User: A glutamate on one helix of human BTBD19 (BTB/POZ domain-containing protein 19) meets both an arginine and a tyrosine from an 81-residue minibinder. What surrounds it?

Target: MEPLGLVVHGKAEPFSAALRSLVNNPRYSDVCFVVGQERQEVFAHRCLLACRCNFFQRLLGTEPGPGVPSPVVLSTVPTEAFLAVLEFLYTNSVKLYRHSVLEVLTAAVEYGLEELRELCLQFVVKVLDVDLVCEALQVAVTFGLGQLQERCVAFIEAHSQEALRTRGFLELSAAALLPLLRSDKLCVDEAELVRAARSWARVGAAVLERPVAEVAAPVVKELRLALLAPAELSALEEQNRQEPLIPVEQIVEAWKCHALRRGDEARGAPCRRRRGTLPREHHRFLDLSFK

Starting binder: SKIVWIRIYAWRHSPEEIIRKAWEEAREYAEEGYEVFIYIYGGTEEELRRILEALKELLEKAGLKVRVEVEDGYIWIEARE

The predicted pose of the binder on its target:
């Protein structure tokens, strides 16, 4: 027979409060981080970091340095996000805020903190709104967070017009923009989507110091130009002469669809109307699967 | 040893700017005795490979021992004396 024993528990709050008091506390600290663009000093304790986080265990090693601990520079993580990570490591709890949760999530992924990552993901989904969703989508695509990506895409599909007008949309990578442009559920008129893509490409061109056409090249094939009215195609051709965005061949294919007045039976995504958009008169002769 | 972690989002910078920024910062810290870790996220696999090859060449020419790992969607570079 095994000996009988009883696990008993002290009060959790005083225990947690004691450990929380050590967050960024030089008392007993044996490592100092220099964090963010401000290069703010953050004091920490190797034993807590290493036992709670394999990333820090490997980063800090098992042998302390001689004398005063050398600083560890974390040049780009925001101080607020790093402190949240420390609070979680020390107390197994952390208060999350909408303004910082994506940076905390990024740090959790980078440091291999699976539980904190999941907690951050749950929080992001709860606080998701039009002004956050594109930045959240970018984080999801960057780090391969498939469930968050699906939730962000679905949110954007339900709030398409508003989301396309945000700063977050303009700052998306091409890889993050592609799932949106491929979606049949994106409830936006195609002429408006072309304008949004041009705005997006202009921002990328300025940031990357590349021509607009080069920035747009990975994504422009997903624009469904056959859905544009002839006047809209004509305007696009004029805009394309002044600021090239879309290859001429793609515009020509859209004109061929209008000129033939009938689509092919095997016509794919380039002619398929986005779900929830109203049919327009020029669609009637494209023989579209909308019907 | 002293350690610095540098995180770069590739979609926010040209490959040439990433190489320049990462090289300048890595060299500065390495001269002060730091072990340098550079994490570069995003970008195409071709862009990441080009950045990696350029940075490795620059860091090794400067006399640093370089270890590189390539993961899906990012690279990280470890440089030390």
């Amino acid at each position: 027979m095994e000996p009988l024993g009883l696990v008993v528990h002290g009060k959790a709050e005083p225990f947690s409060a004691a450990l929380r008091s050590l967050v960024n506390n030089p008392r007993y600290s044996d490592v100092c981080f220099v964090v963010g663009q401000e290069r703010q000093e953050v004091f920490a304790h190797r034993c807590l970091l290493a036992c709670r986080c394999n990333f820090f265990q490997r980063l800090l090693g098992t042998e302390p340095g001689p004398g005063v601990p050398s600083p560890v520079v974390l040049s780009t993580v925001p101080t607020e996000a790093f402190l949240a990570v420390l609070e979680f490591l020390y107390t197994n709890s952390v208060k999350l805020y909408r303004h910082s949760v994506l940076e905390v999530l990024t740090a959790a992924v980078e440091y291999g903190l699976e539980e904190l990552r999941e907690l951050c993901l749950q929080f992001v989904v709860k606080v998701l709104d039009v002004d956050l969703v594109c930045e959240a989508l970018q984080v999801a695509v960057t780090f391969g967070l498939g469930q968050l990506q699906e939730r962000c895409v679905a949110f954007i599909e339900a709030h398409s017009q508003e989301a396309l007008r945000t700063r977050g949309f303009l700052e998306l990578s091409a890889a993050a923009l592609l799932p949106l442009l491929r979606s049949d559920k994106l409830c936006v008129d195609e002429a408006e989507l072309v304008r949004a893509a041009r705005s997006w490409a202009r921002v990328g061109a300025a940031v990357l110091e590349r021509p607009v056409a080069e920035v747009a090249a990975p994504v422009v094939k997903e624009l469904r130009l056959a859905l544009l009215a002839p006047a809209e195609l004509s305007a696009l051709e004029e805009q394309n002469r002044q600021e090239p965005l879309i290859p001429v061949e793609q515009i020509v294919e859209a004109w061929k669809c209008h000129a033939l007045r009938r689509g092919d039976e095997a016509r794919g995504a380039p002619c398929r109307r986005r779900r929830g958009t109203l049919p327009r008169e020029h669609h009637r002769f494209l023989d579209l699967s909308f019907k | 040893s002293k350690i610095v972690w540098i995180r770069i989002y590739a979609w926010r910078h040209s490959p040439e700017e990433i190489i320049r920024k990462a090289w300048e910062e890595a060299r500065e810290y390495a001269e002060e005795g730091y072990e340098v870790f550079i994490y570069i996220y995003g970008g195409t696999e071709e862009e990441l490979r080009r950045i990696l090859e350029a940075l490795k060449e620059l860091l090794e020419k400067a006399g640093l021992k370089v270890r590189v790992e390539v993961e899906d969607g990012y690279i990280w570079i470890e440089a030390r004396e």

Model: That is target Glu110, which forms a salt bridge with binder Arg7 and a hydrogen bond with binder Tyr41. The binder's first strand pairs with the target backbone at Val73 and Ser75, while its side chains cover target Phe55, Leu59 and Leu74. All structures and binding effects here are computed, and only experiments could confirm them.

User: Each round is compared with the reference, the best binder so far. What comes of swapping histidine 13 to tryptophan, tyrosine 39 to lysine and tyrosine 41 to serine?

Model: Predicted affinity is about the same, so the reference stays. On the binder's second strand, Lys39 gains a salt bridge to target Glu110, but little Ser41 gives up tyrosine's hydrogen bond there and most of its packing against target Thr142 and Phe143. Loop residue Trp13 settles on target Leu208. Gains and losses may cancel.

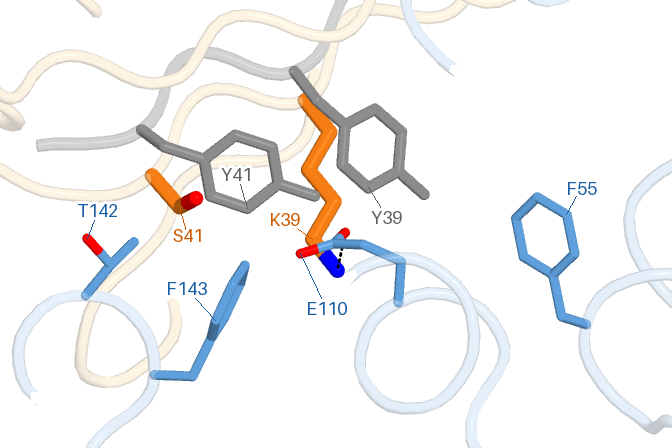
Tyrosine 41 to serine and tyrosine 39 to lysine, with old side chains gray, new ones orange, and target Phe55, Glu110, Thr142 and Phe143 blue. The close-ups each come from a single predicted structure, whose polar contacts are dashed; a bond that most other predictions lack is treated as absent in the text.

User: What about lysine 2 to asparagine, histidine 13 to phenylalanine, tyrosine 41 to valine and glutamate 47 to aspartate?

Model: The design ties in silico and is set aside. Asn2 hydrogen-bonds to target Ser70, while Val41 keeps only target Phe143 of tyrosine's three partners, perhaps another even trade.

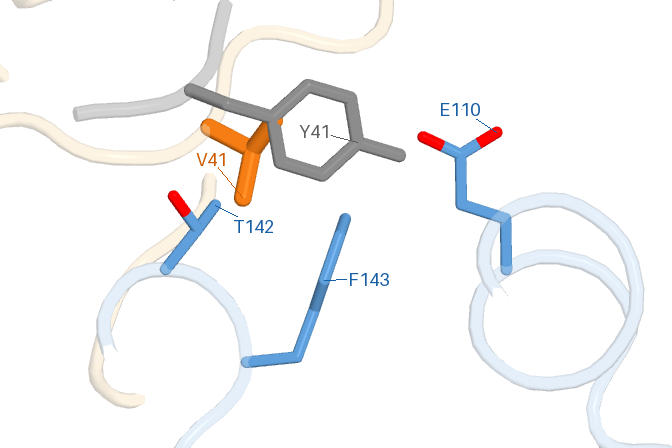
Tyrosine 41 to valine, with target Glu110, Thr142 and Phe143.

User: And tryptophan 5 to phenylalanine, glutamate 17 to arginine, phenylalanine 37 to tryptophan and tyrosine 39 to phenylalanine?

Model: The modelled interface improves, making this the reference. Arg17, on the binder's first helix, forms a new salt bridge with target Glu209, which glutamate would tend to repel. The larger Trp37 reaches target Leu59 from the second strand, while Phe5 releases that leucine but keeps target Phe55 and Leu74. Binder position 39 still lacks a steady partner. No single swap can take the credit.

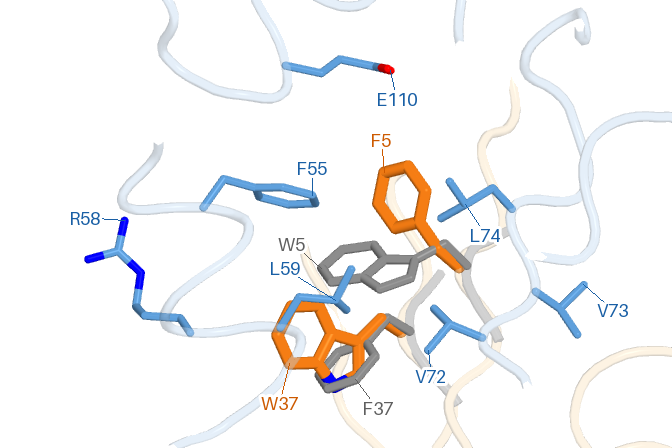
Tryptophan 5 to phenylalanine and phenylalanine 37 to tryptophan, with target Phe55, Arg58, Leu59 and Leu74.

User: What does phenylalanine 39 to arginine do?

Model: Predicted affinity is higher, and the swap is kept. Binder Arg39 only grazes target Glu110, so direct contact explains little. Attraction between opposite charges, which acts over a distance, is a plausible reason.

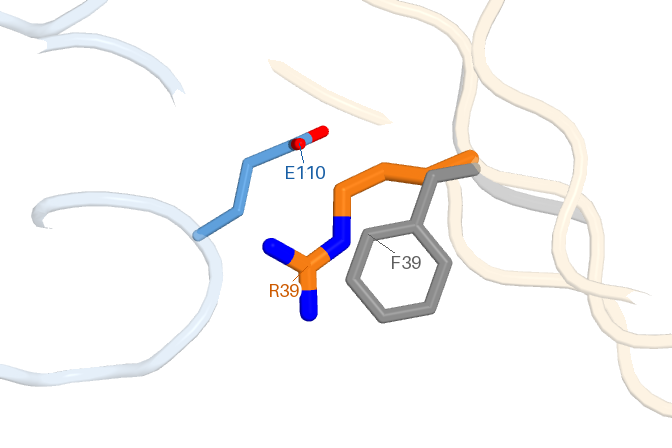
Phenylalanine 39 to arginine, with target Glu110.

User: How about isoleucine 3 to phenylalanine with arginine 50 to glutamate?

Model: The modelled interaction holds level, leaving the reference unchanged. On the first strand, Phe3 adds packing against target Val72 and a backbone hydrogen bond to target Pro71, but binder Phe5 loses target Phe55. Position 50, on the binder's second helix, has no lasting contact either way.

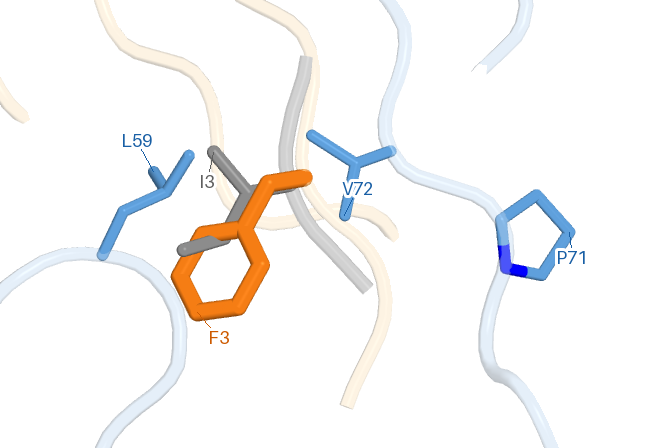
Isoleucine 3 to phenylalanine, with target Leu59, Pro71 and Val72.

User: Tyrosine 9 to tryptophan with leucine 52 to phenylalanine?

Model: This is a comparable predicted binder, so it is not adopted. First-strand Trp9 rests against target Thr106, Thr142 and Phe143, where tyrosine only brushes the surface. Phe52, on the binder's second helix, stays clear of the target, as leucine does. The extra packing brings no net gain in this pair.

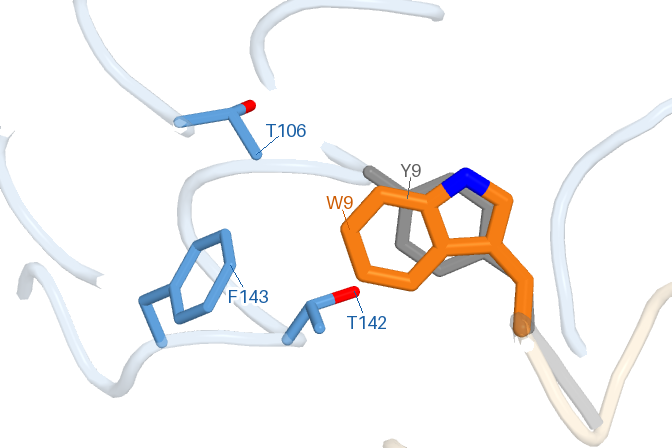
Tyrosine 9 to tryptophan, with target Thr106, Thr142 and Phe143.

User: What happens with lysine 21 to tyrosine?

Model: Predicted affinity hardly moves, and the reference stands. This first-helix position goes from having no steady partner to skimming target Gln37, apparently too little to matter.

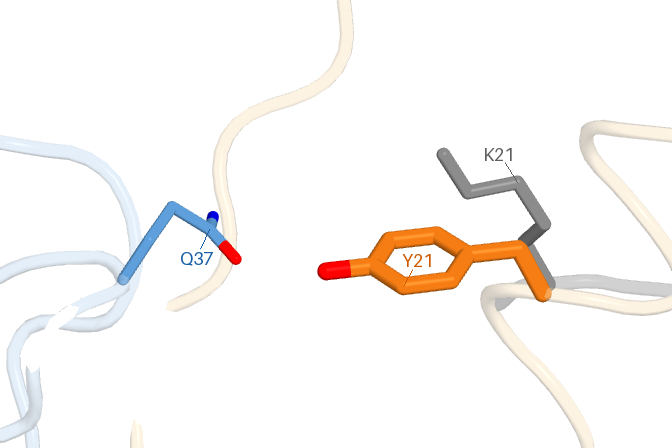
Lysine 21 to tyrosine, with target Gln37.

User: And valine 4 to tyrosine, arginine 7 to histidine and tryptophan 37 to tyrosine?

Model: The design underperforms in silico and is dropped. His7, shorter and usually uncharged, offers target Glu110 a hydrogen bond in place of a salt bridge. Tyr37 loses tryptophan's hold on target Arg58 and Leu59. Tyr4 adds a hydrogen bond to target Ser75, but the losses probably outweigh it, though this round cannot separate the swaps.

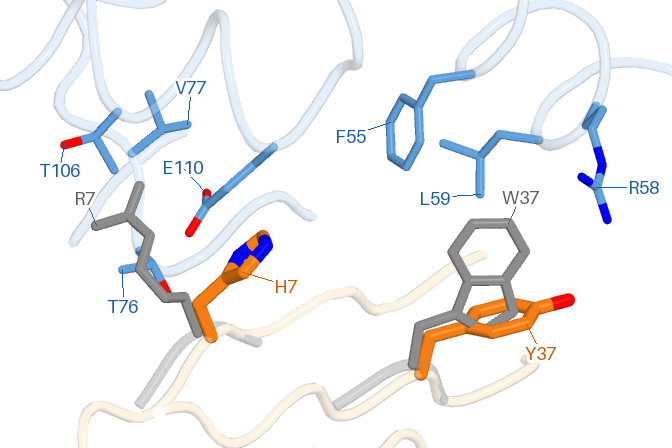
Arginine 7 to histidine and tryptophan 37 to tyrosine, with target Arg58, Leu59, Thr76 and Glu110.

User: What about tyrosine 9 to tryptophan alone?

Model: It outperforms the reference in silico and replaces it. The broader ring again covers target Thr106, Thr142 and Phe143, likely burying more nonpolar surface. That suggests leucine 52 to phenylalanine masks the benefit in the earlier round.

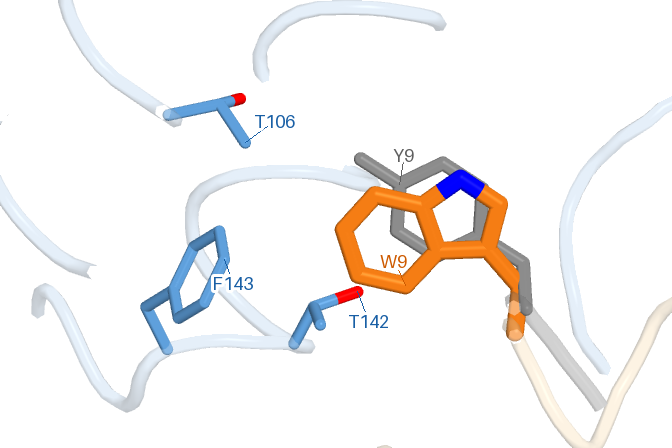
Tyrosine 9 to tryptophan, beside target Thr106, Thr142 and Phe143.

User: Arginine 12 to lysine?

Model: The modelled interface is about as good as before, so the reference remains. Both side chains are positive, and from this binder loop both make only glancing contact with target Val207 and Leu208.

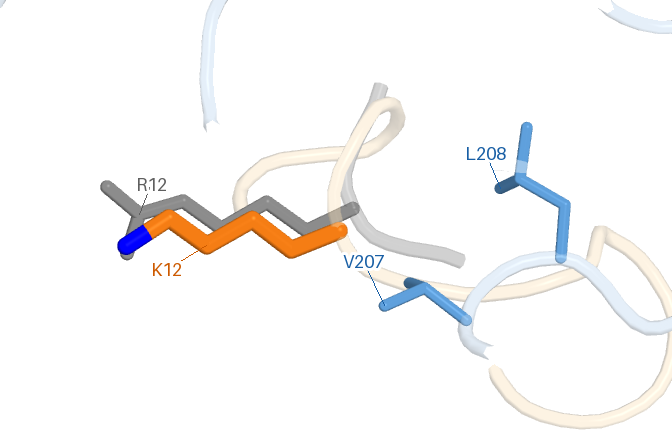
Arginine 12 to lysine, with target Val207 and Leu208.

User: How does isoleucine 3 to phenylalanine fare with valine 70 to isoleucine?

Model: They draw with the reference in silico, and neither is kept. Phe3 again gains target Pro71 and Val72, while binder Phe5 loses target Phe55 and its hydrogen bonds to target Ser75. A ring at position 3 may unsettle its strand neighbor. Third-strand Ile70 finds no target partner.

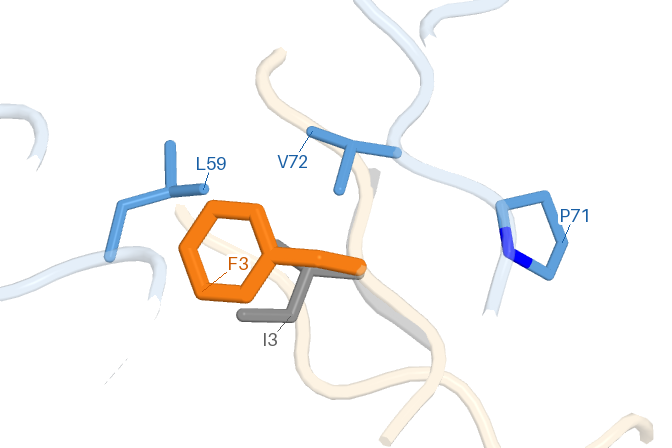
Isoleucine 3 to phenylalanine, beside target Leu59, Pro71 and Val72.

User: And arginine 20 to alanine, glutamate 25 to methionine and valine 70 to isoleucine?

Model: Predicted affinity is essentially unchanged, as is the reference. Binder positions 20 and 70 stay out of the interface, and first-helix Met25, like glutamate, merely brushes target Ser75.

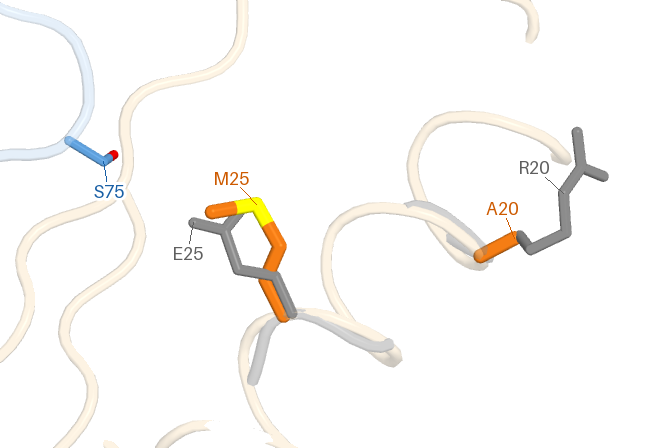
Glutamate 25 to methionine and arginine 20 to alanine, with target Ser75.

User: What of lysine 2 to threonine, arginine 12 to lysine and lysine 21 to tryptophan?

Model: The modelled interaction gets stronger, and all three swaps enter the reference. Near the binder's amino terminus, Thr2 lies against target Ser70 and Val72 instead of Pro71. Lys12 remains marginal and Trp21 has no steady contact. Elsewhere, binder Ser14 engages target Leu208 and Glu209, and binder Tyr34 hydrogen-bonds to the backbone of target Pro71. The benefit may be partly indirect, and which swap supplies it is unclear.

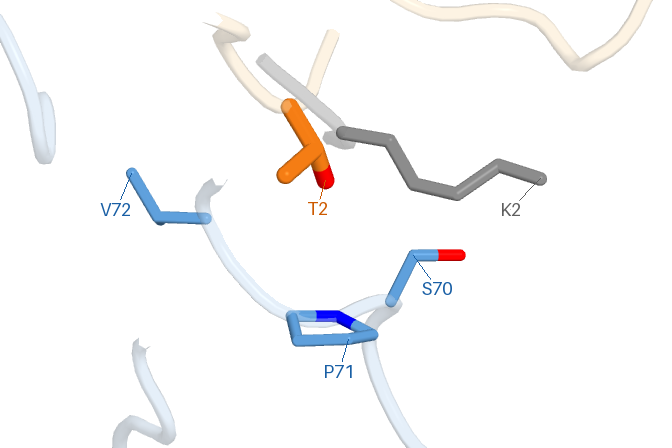
Lysine 2 to threonine, with target Ser70, Pro71 and Val72.

User: And serine 14 to methionine with arginine 39 to aspartate?

Model: This is a far poorer predicted binder, and it is discarded. Asp39 puts a negative charge beside target Glu110. In the loop, Met14 lies against target Arg210, giving up serine's hydrogen bond to target Glu209 and its contact with Leu208. Repulsion would fit arginine's earlier benefit at position 39, but either swap could contribute.

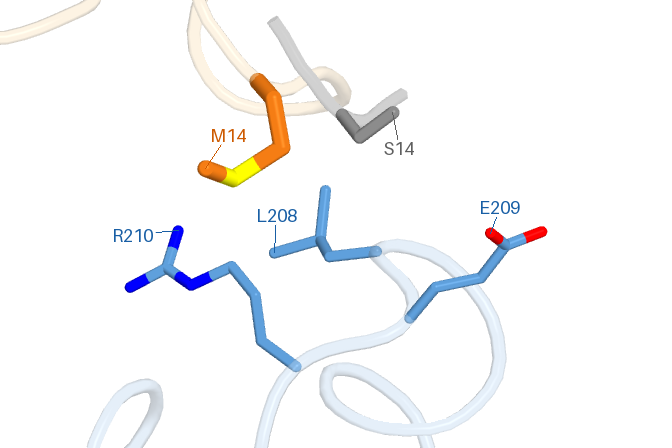
Serine 14 to methionine, with target Leu208, Glu209 and Arg210.

User: Which design is best overall?

Model: The reference from round thirteen, a far better predicted binder than the start: STIVFIRIWAWKHSPERIIRWAWEEAREYAEEGYEVWIRIYGGTEEELRRILEALKELLEKAGLKVRVEVEDGYIWIEARE

It carries Thr2, Phe5, Trp9, Lys12, Arg17, Trp21, Trp37 and Arg39, and its interface is predicted with confidence.

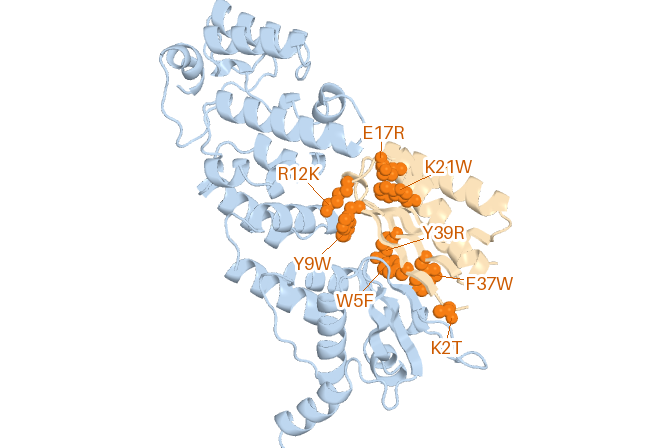
The final complex, with the target pale blue, the binder pale orange and side chains that differ from the start as orange spheres.

User: What does this target want from a binder?

Model: The predictions favor a strand whose positions 3 and 5 pair with the target backbone at Val73 and Ser75, supported by aromatic packing. Binder Phe5 covers target Phe55 and Leu74, binder Trp37 covers target Arg58 and Leu59, and binder Trp9, Trp11 and Tyr41 gather around target Thr142.

They also favor positive side chains facing the target's glutamates: binder Arg7 and Arg39 near Glu110, and binder Arg17 at Glu209, which also accepts a hydrogen bond from binder Ser14. Only Trp9 and Arg39 show their benefit as single swaps.

The warnings come from combined swaps and are less certain: avoid a negative charge near target Glu110, methionine in place of binder Ser14, and shorter side chains at binder positions 7 and 37.